# Editing a minibinder against GreB

The target is transcription elongation factor GreB from Enterobacterales.

Target sequence: MFKKLLTDDEFSRFQFFLALNPDYGEVIPETGGLRKVRWVSGGKGKRAGVRVIYFHQVKHYEIRLLLIYRKGIKDDLSPQEKAMLRLLNTRW

Starting binder: EKIIPFTINVLFIKSNEDGTFDILIISVEFDKTDKGAKEVKEIPYYYKYKDGKIIPQGKEDNEEYKKIALEMVKDIKEFKKKQ

Here is the predicted structure of the unmutated complex.
Amino acid sequence: MFKKLLTDDEFSRFQFFLALNPDYGEVIPETGGLRKVRWVSGGKGKRAGVRVIYFHQVKHYEIRLLLIYRKGIKDDLSPQEKAMLRLLNTRW
Amino acid sequence: EKIIPFTINVLFIKSNEDGTFDILIISVEFDKTDKGAKEVKEIPYYYKYKDGKIIPQGKEDNEEYKKIALEMVKDIKEFKKKQ
Repeated sequence: MFKKLLTDDEFSRFQFFLALNPDYGEVIPETGGLRKVRWVSGGKGKRAGVRVIYFHQVKHYEIRLLLIYRKGIKDDLSPQEKAMLRLLNTRW
Repeated sequence: EKIIPFTINVLFIKSNEDGTFDILIISVEFDKTDKGAKEVKEIPYYYKYKDGKIIPQGKEDNEEYKKIALEMVKDIKEFKKKQ
């Protein structure tokens, strides 16, 4: 999970948006509550957005960003990817 | 108006060819109100896994994050064995 897909400013704006709207992303079935959200940064132009996979830990007022990738490269997570992400998220 | 602290943790893990891992956990703390959010601080925690140990690479360390990093490395190694 890397930040190279967004500038520092774009990533900061995404973080602020998610802090204010932690449940905005769609729950992904069979992942233990992981969410996905599409984020389009940079207002004008024909840029593909990014997809972010995250978990909102309501009891601790916390979000964990687990994966970010450019939309269009991948439509859905594979069963193996879901299993890995679910496993890593259980360590928090 | 209430101020509610809120944290976003960003996790980066890289598996190296020599069997080591590089881990970065960025803890970004915000104060939330009904009018918005304000970033309070951002703390990067850099770690390296080598020879069964998690070694802090920067000036910041957190024992909970060190433990989490170790557990995640173990999970990744086990997952790879089953591929």

All structures and outcomes here are computed predictions, not laboratory measurements.

1. Q: Are the binder edits P5L, V28Y, F30L and G36W predicted to help or hinder binding? A: They hinder it, so the parent, meaning the best design so far, stays unchanged. Binder F30 lay against target Q15, F16 and A19, while the other three residues only grazed the target. The mutant cannot be placed reliably, and no single edit can be blamed.

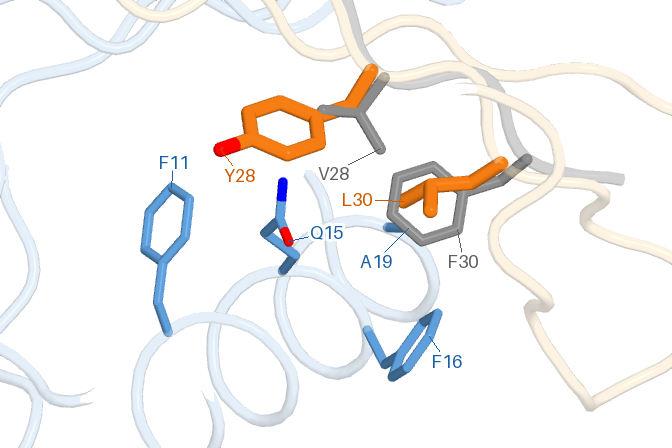
F30L and V28Y, with old side chains gray, new ones orange, and target F11, Q15, F16 and A19 blue. Each close-up shows one of several predicted models, with close polar atoms joined by dashes; the text counts only contacts that most of the models share.

2. Q: How does predicted binding shift, if at all, with I8M and F79E? A: Downward. Binder I8, on the first strand, met target Q15, I63 and L65, and helix residue F79 met target Q80 and M84. The new contacts are uncertain, but a charge may suit the nonpolar M84 poorly.

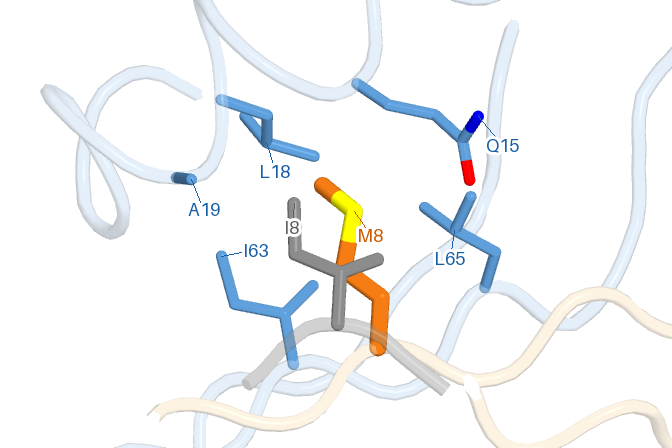
I8M with target Q15, L18, A19, I63 and L65.

3. Q: Does F30S strengthen or weaken the modelled complex? A: It weakens it. No dependable arrangement emerges, but serine is probably too small and polar to replace the second-strand ring covering target Q15, F16 and A19.

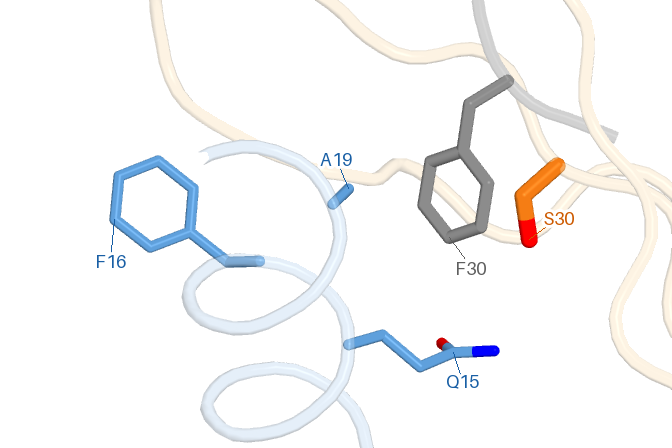
F30S with target Q15, F16 and A19.

4. Q: Is the mutant with T7S and K38L a stronger or weaker predicted binder than the parent? A: A weaker one. Binder T7 made backbone hydrogen bonds with target Y61 and I63, while K38 grazed target F16. The new geometry is unclear; serine's lower preference for strands may contribute.

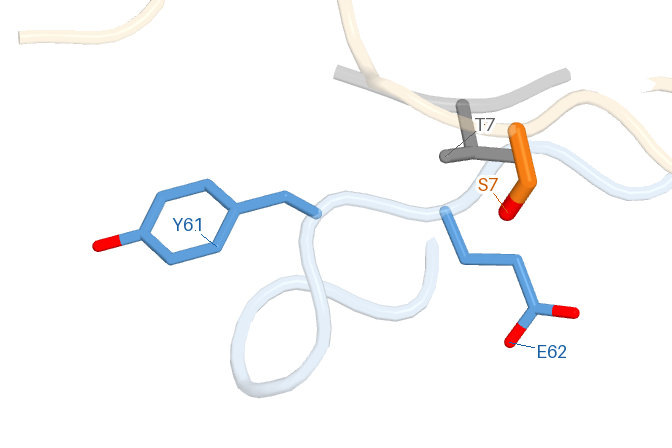
T7S with target Y61 and E62.

5. Q: What is the verdict on F6H, F12R, I26M and E71Y? A: A hindrance to predicted binding. Binder F6 lay among target residues including A19, Y61 and I63, F12 met target F2, E71 met target R91, and I26 had no consistent partner. Replacing two nonpolar rings could be costly, though no trustworthy structure confirms this.

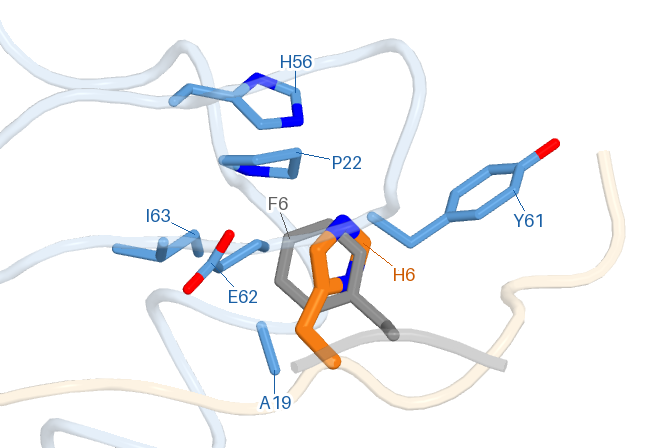
F6H with target A19, H56, Y61 and I63.

6. Q: Which way does computed binding move with P5V, N9Q, Y65E and F79G? A: It moves down. Binder N9 hydrogen-bonded to target E62 and, like Y65, leaned on target W92; F79 covered target Q80 and M84. The mutant's placement is unresolved, but losing both helix rings plausibly strips away useful packing.

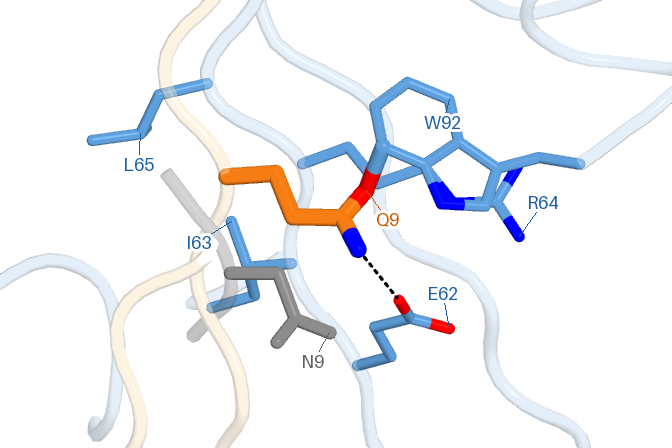
N9Q with target E62, I63, L65 and W92.

7. Q: Do V10S and K32R strengthen or weaken the predicted complex? A: They strengthen it greatly, and both carry forward. On the first strand, serine keeps valine's contact with target L65 but loses target F11. On the second, arginine gives up lysine's hydrogen bond to the target A19 backbone and only skims A19, L20 and P22. These contacts do not explain the gain.

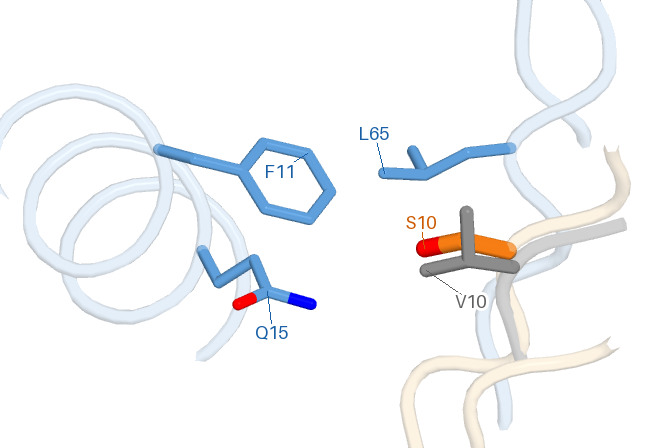
V10S with target F11, Q15 and L65.

8. Q: Do I8V and F79Y make a stronger or weaker predicted binder? A: A weaker one. The shorter valine loses target A19, and tyrosine loses target A83. Binder I76 also loses target M84. New contacts from binder F12 and K14, to target F11 and F2 respectively, apparently fail to compensate.

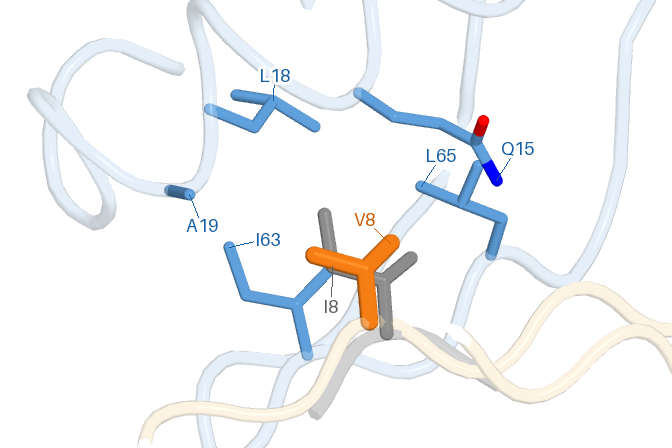
I8V with target Q15, A19, I63 and L65.

9. Q: Are T7V, S10P, R32K and Y65F expected to help or hinder binding? A: They hinder it severely, leaving no credible complex. Binder S10 touched target L65 from the strand that pairs with the target. Proline lacks a backbone NH and could distort that strand, although the other edits may share the blame.

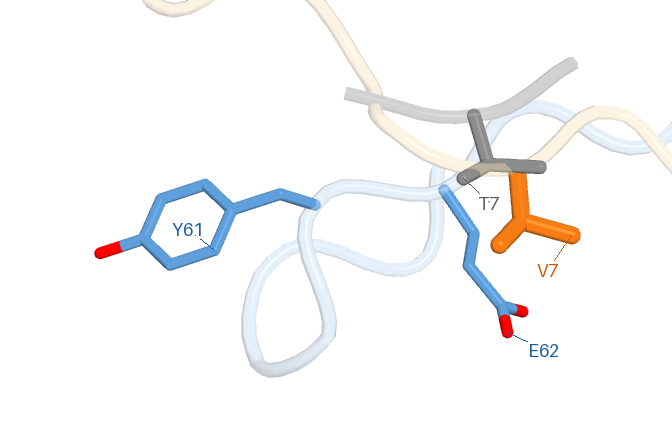
T7V with target Y61 and E62.

10. Q: How does modelled binding shift with F6H and G36Y? A: It stays about level, and neither edit is kept. Histidine retains target Y61 but loses A19, P22, H56 and I63, while tyrosine, like glycine before it, only brushes target L20. The phenylalanine's broad contact may therefore be dispensable.

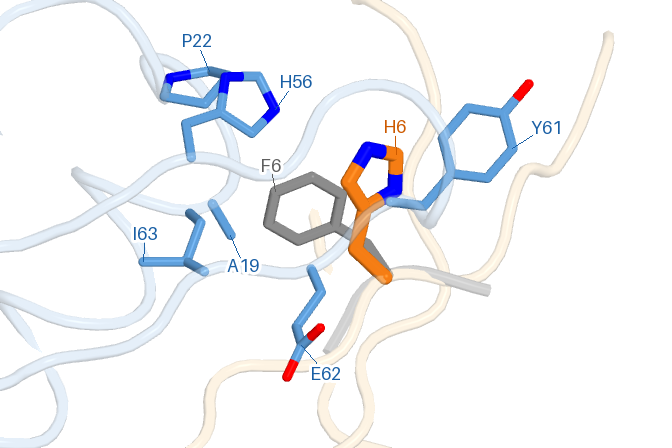
F6H with target A19, P22, H56, Y61 and I63.

11. Q: Does M72D strengthen or weaken the computed complex? A: It weakens it sharply. Binder M72 reached from the helix to target L88, R91 and W92. The mutant has no reliable fit, probably because burying a short, charged side chain there is costly, even near an arginine.

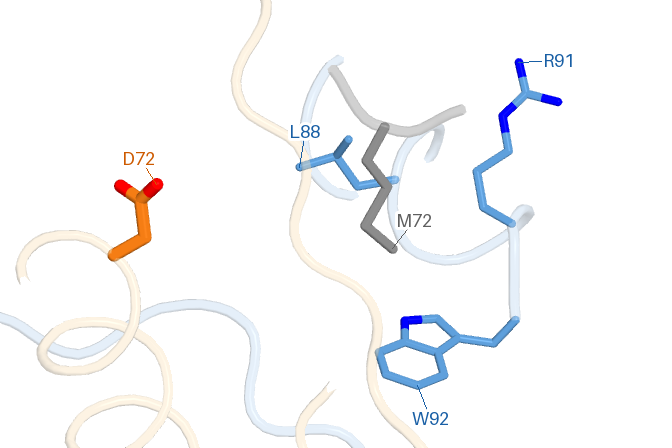
M72D overlaid on the parent's pose, with target L88, R91 and W92.

12. Q: Is the P5K mutant predicted to bind more strongly or more weakly? A: More strongly, and it becomes the parent. Both residues merely graze target Y61, so contacts offer no explanation. Removing proline may let the first strand adopt a better shape.

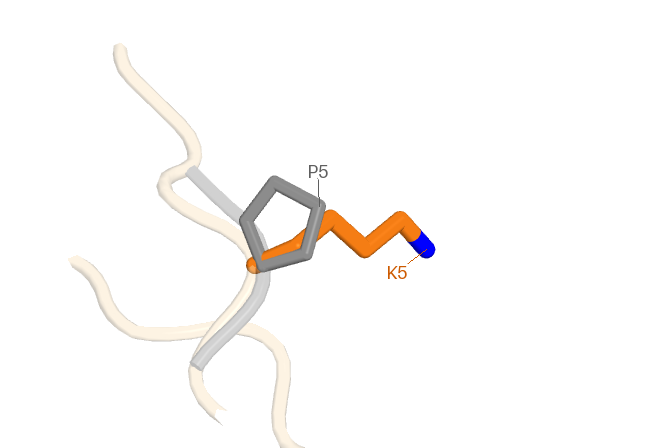
P5K, with no target residue near enough to draw.

13. Q: Is F6Q a help, a hindrance or neither? A: A help to predicted binding, and it is kept. Glutamine stays against target A19 and Y61, loses P22 and I63, and adds a hydrogen bond to the Y61 backbone. That bond may outweigh the lost packing.

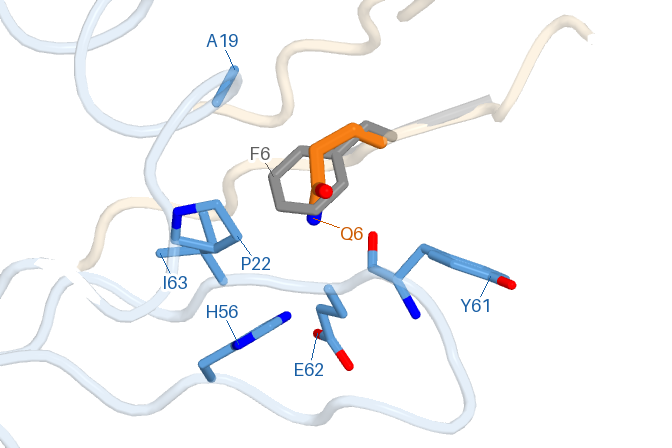
F6Q with target A19, P22, Y61 and I63.

14. Q: Where do Q6F, D22S, V28A and E39L take predicted binding? A: Upward, and all four carry forward. Binder F6 trades the hydrogen bond for its earlier broad packing, S22 eases off target F2, and A28 still just skims target Q15. On the third strand, L39 rests against target F16, whereas glutamate only brushed target S12. Elsewhere, binder K14 gains target M1, and binder E42 hydrogen-bonds to target Q15. The nonpolar leucine contact is a plausible contributor, but its effect is not isolated.

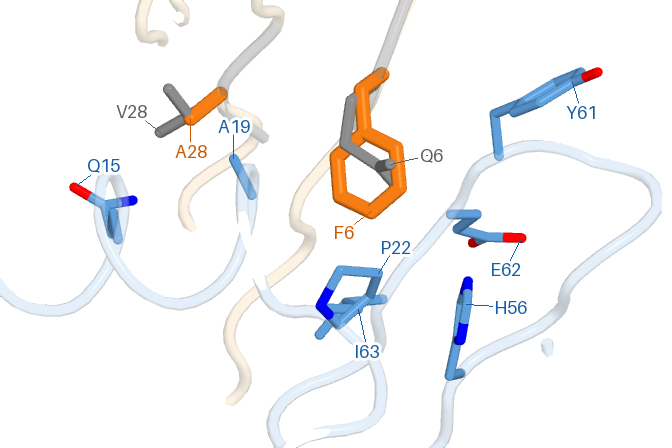
Q6F and V28A with target Q15, A19, H56, Y61 and I63.

15. Q: Does E42K tighten or loosen the modelled complex? A: It loosens it. Lysine only grazes target F11 and Q15, and cannot accept a hydrogen bond from Q15 as glutamate can. Binder R32 and A37 also lose target L20 and F16 respectively, suggesting that the bond steadies nearby packing.

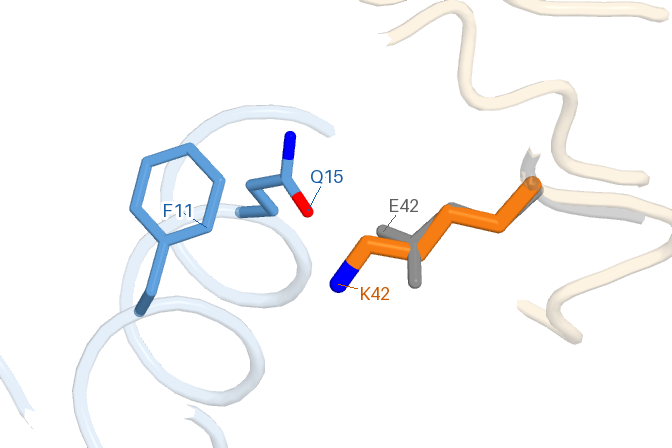
E42K with target F11 and Q15.

16. Q: Do A28R, R32D, E42D and F79I give a stronger or weaker predicted binder? A: A far weaker one, with no convincing placement. Binder R32 hydrogen-bonded to the target A19 backbone, E42 to target Q15, and F79 covered target Q80, E81 and M84. Aspartate cannot donate the first bond and may be too short for the second, though any of the edits could matter.

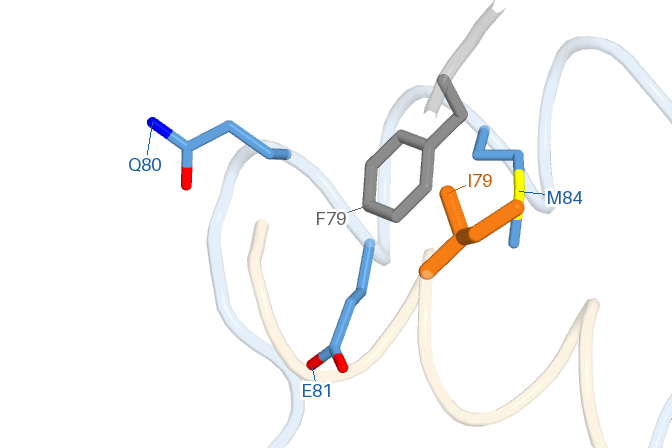
F79I overlaid on the parent's pose, with target Q80, E81 and M84.

17. Q: Does M72L help or hinder computed binding? A: It hinders it. Leucine keeps target L88 and R91 but loses W92. Being nonpolar seems insufficient here; methionine's longer, flexible reach probably matters too.

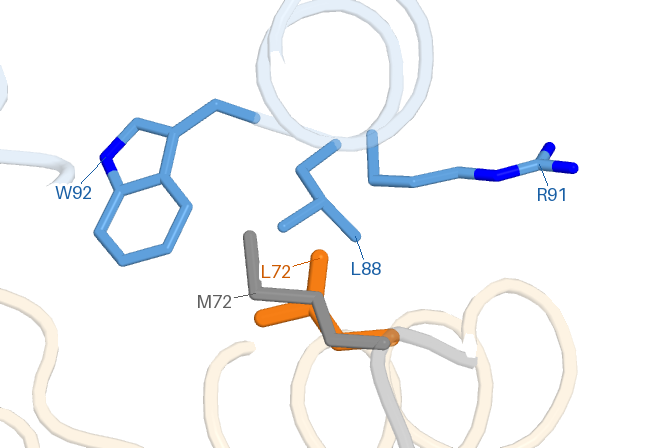
M72L with target L88, R91 and W92.

18. Q: How does predicted binding shift with F30H, E42M, D75N and F79W? A: Steeply downward. The new contacts are unknown, but asparagine cannot keep binder D75's salt bridge to target R91, and methionine is a poor substitute in E42's bond to target Q15. The altered rings, at positions that faced target F16 and M84, may add to the loss.

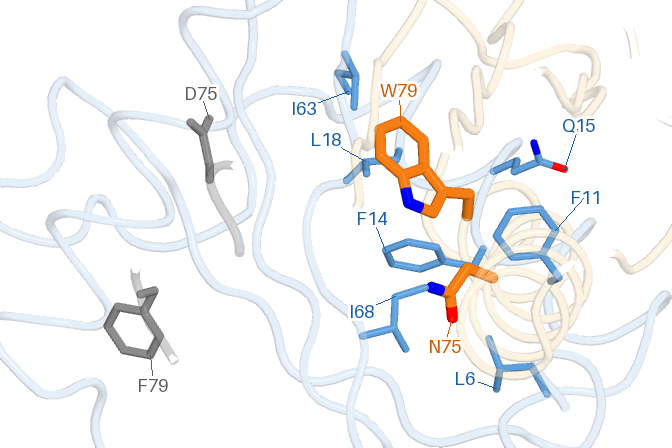
F79W and D75N overlaid on the parent's pose, with target residues including F11, F14, Q15 and I63.

The best design is mutant 14, predicted to bind far better than the start. It carries P5K, V10S, D22S, V28A, K32R and E39L.

Final binder: EKIIKFTINSLFIKSNEDGTFSILIISAEFDRTDKGAKLVKEIPYYYKYKDGKIIPQGKEDNEEYKKIALEMVKDIKEFKKKQ

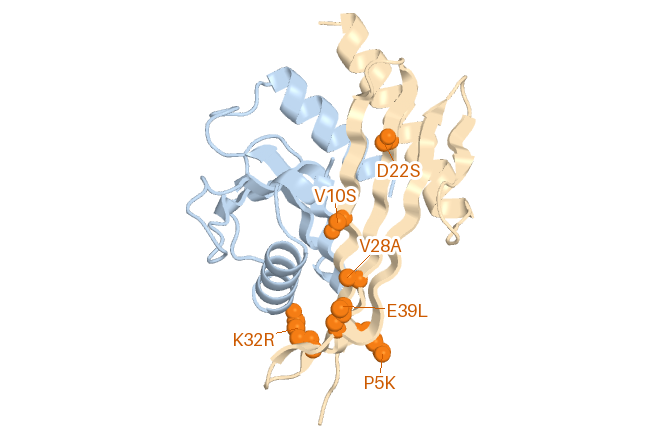
The final complex, with the target pale blue, the binder pale orange and side chains that differ from the start as orange spheres.

The predictions favor a binder whose first strand pairs, through the backbones of T7, N9 and L11, with target Y61, I63 and L65. Along it, they favor isoleucine at 8 and lysine over proline at 5, while position 6 accepts phenylalanine or glutamine. Serine at 10 and arginine at 32 are favored as a pair, for unclear reasons.

Against target Q15, F16 and A19, the models prefer a nonpolar ring at binder position 30 and a hydrogen-bond acceptor, glutamate, at 42, with L39 adding cover. On the binder helix, they prefer methionine at 72, reaching target L88 and W92. An acid at 75 for target R91 and phenylalanine at 79 for target M84 also look useful, though these are tested only alongside other edits.

The predictions argue against a small polar residue at 30, lysine at 42, aspartate or leucine at 72 and, more tentatively, proline within the pairing strand.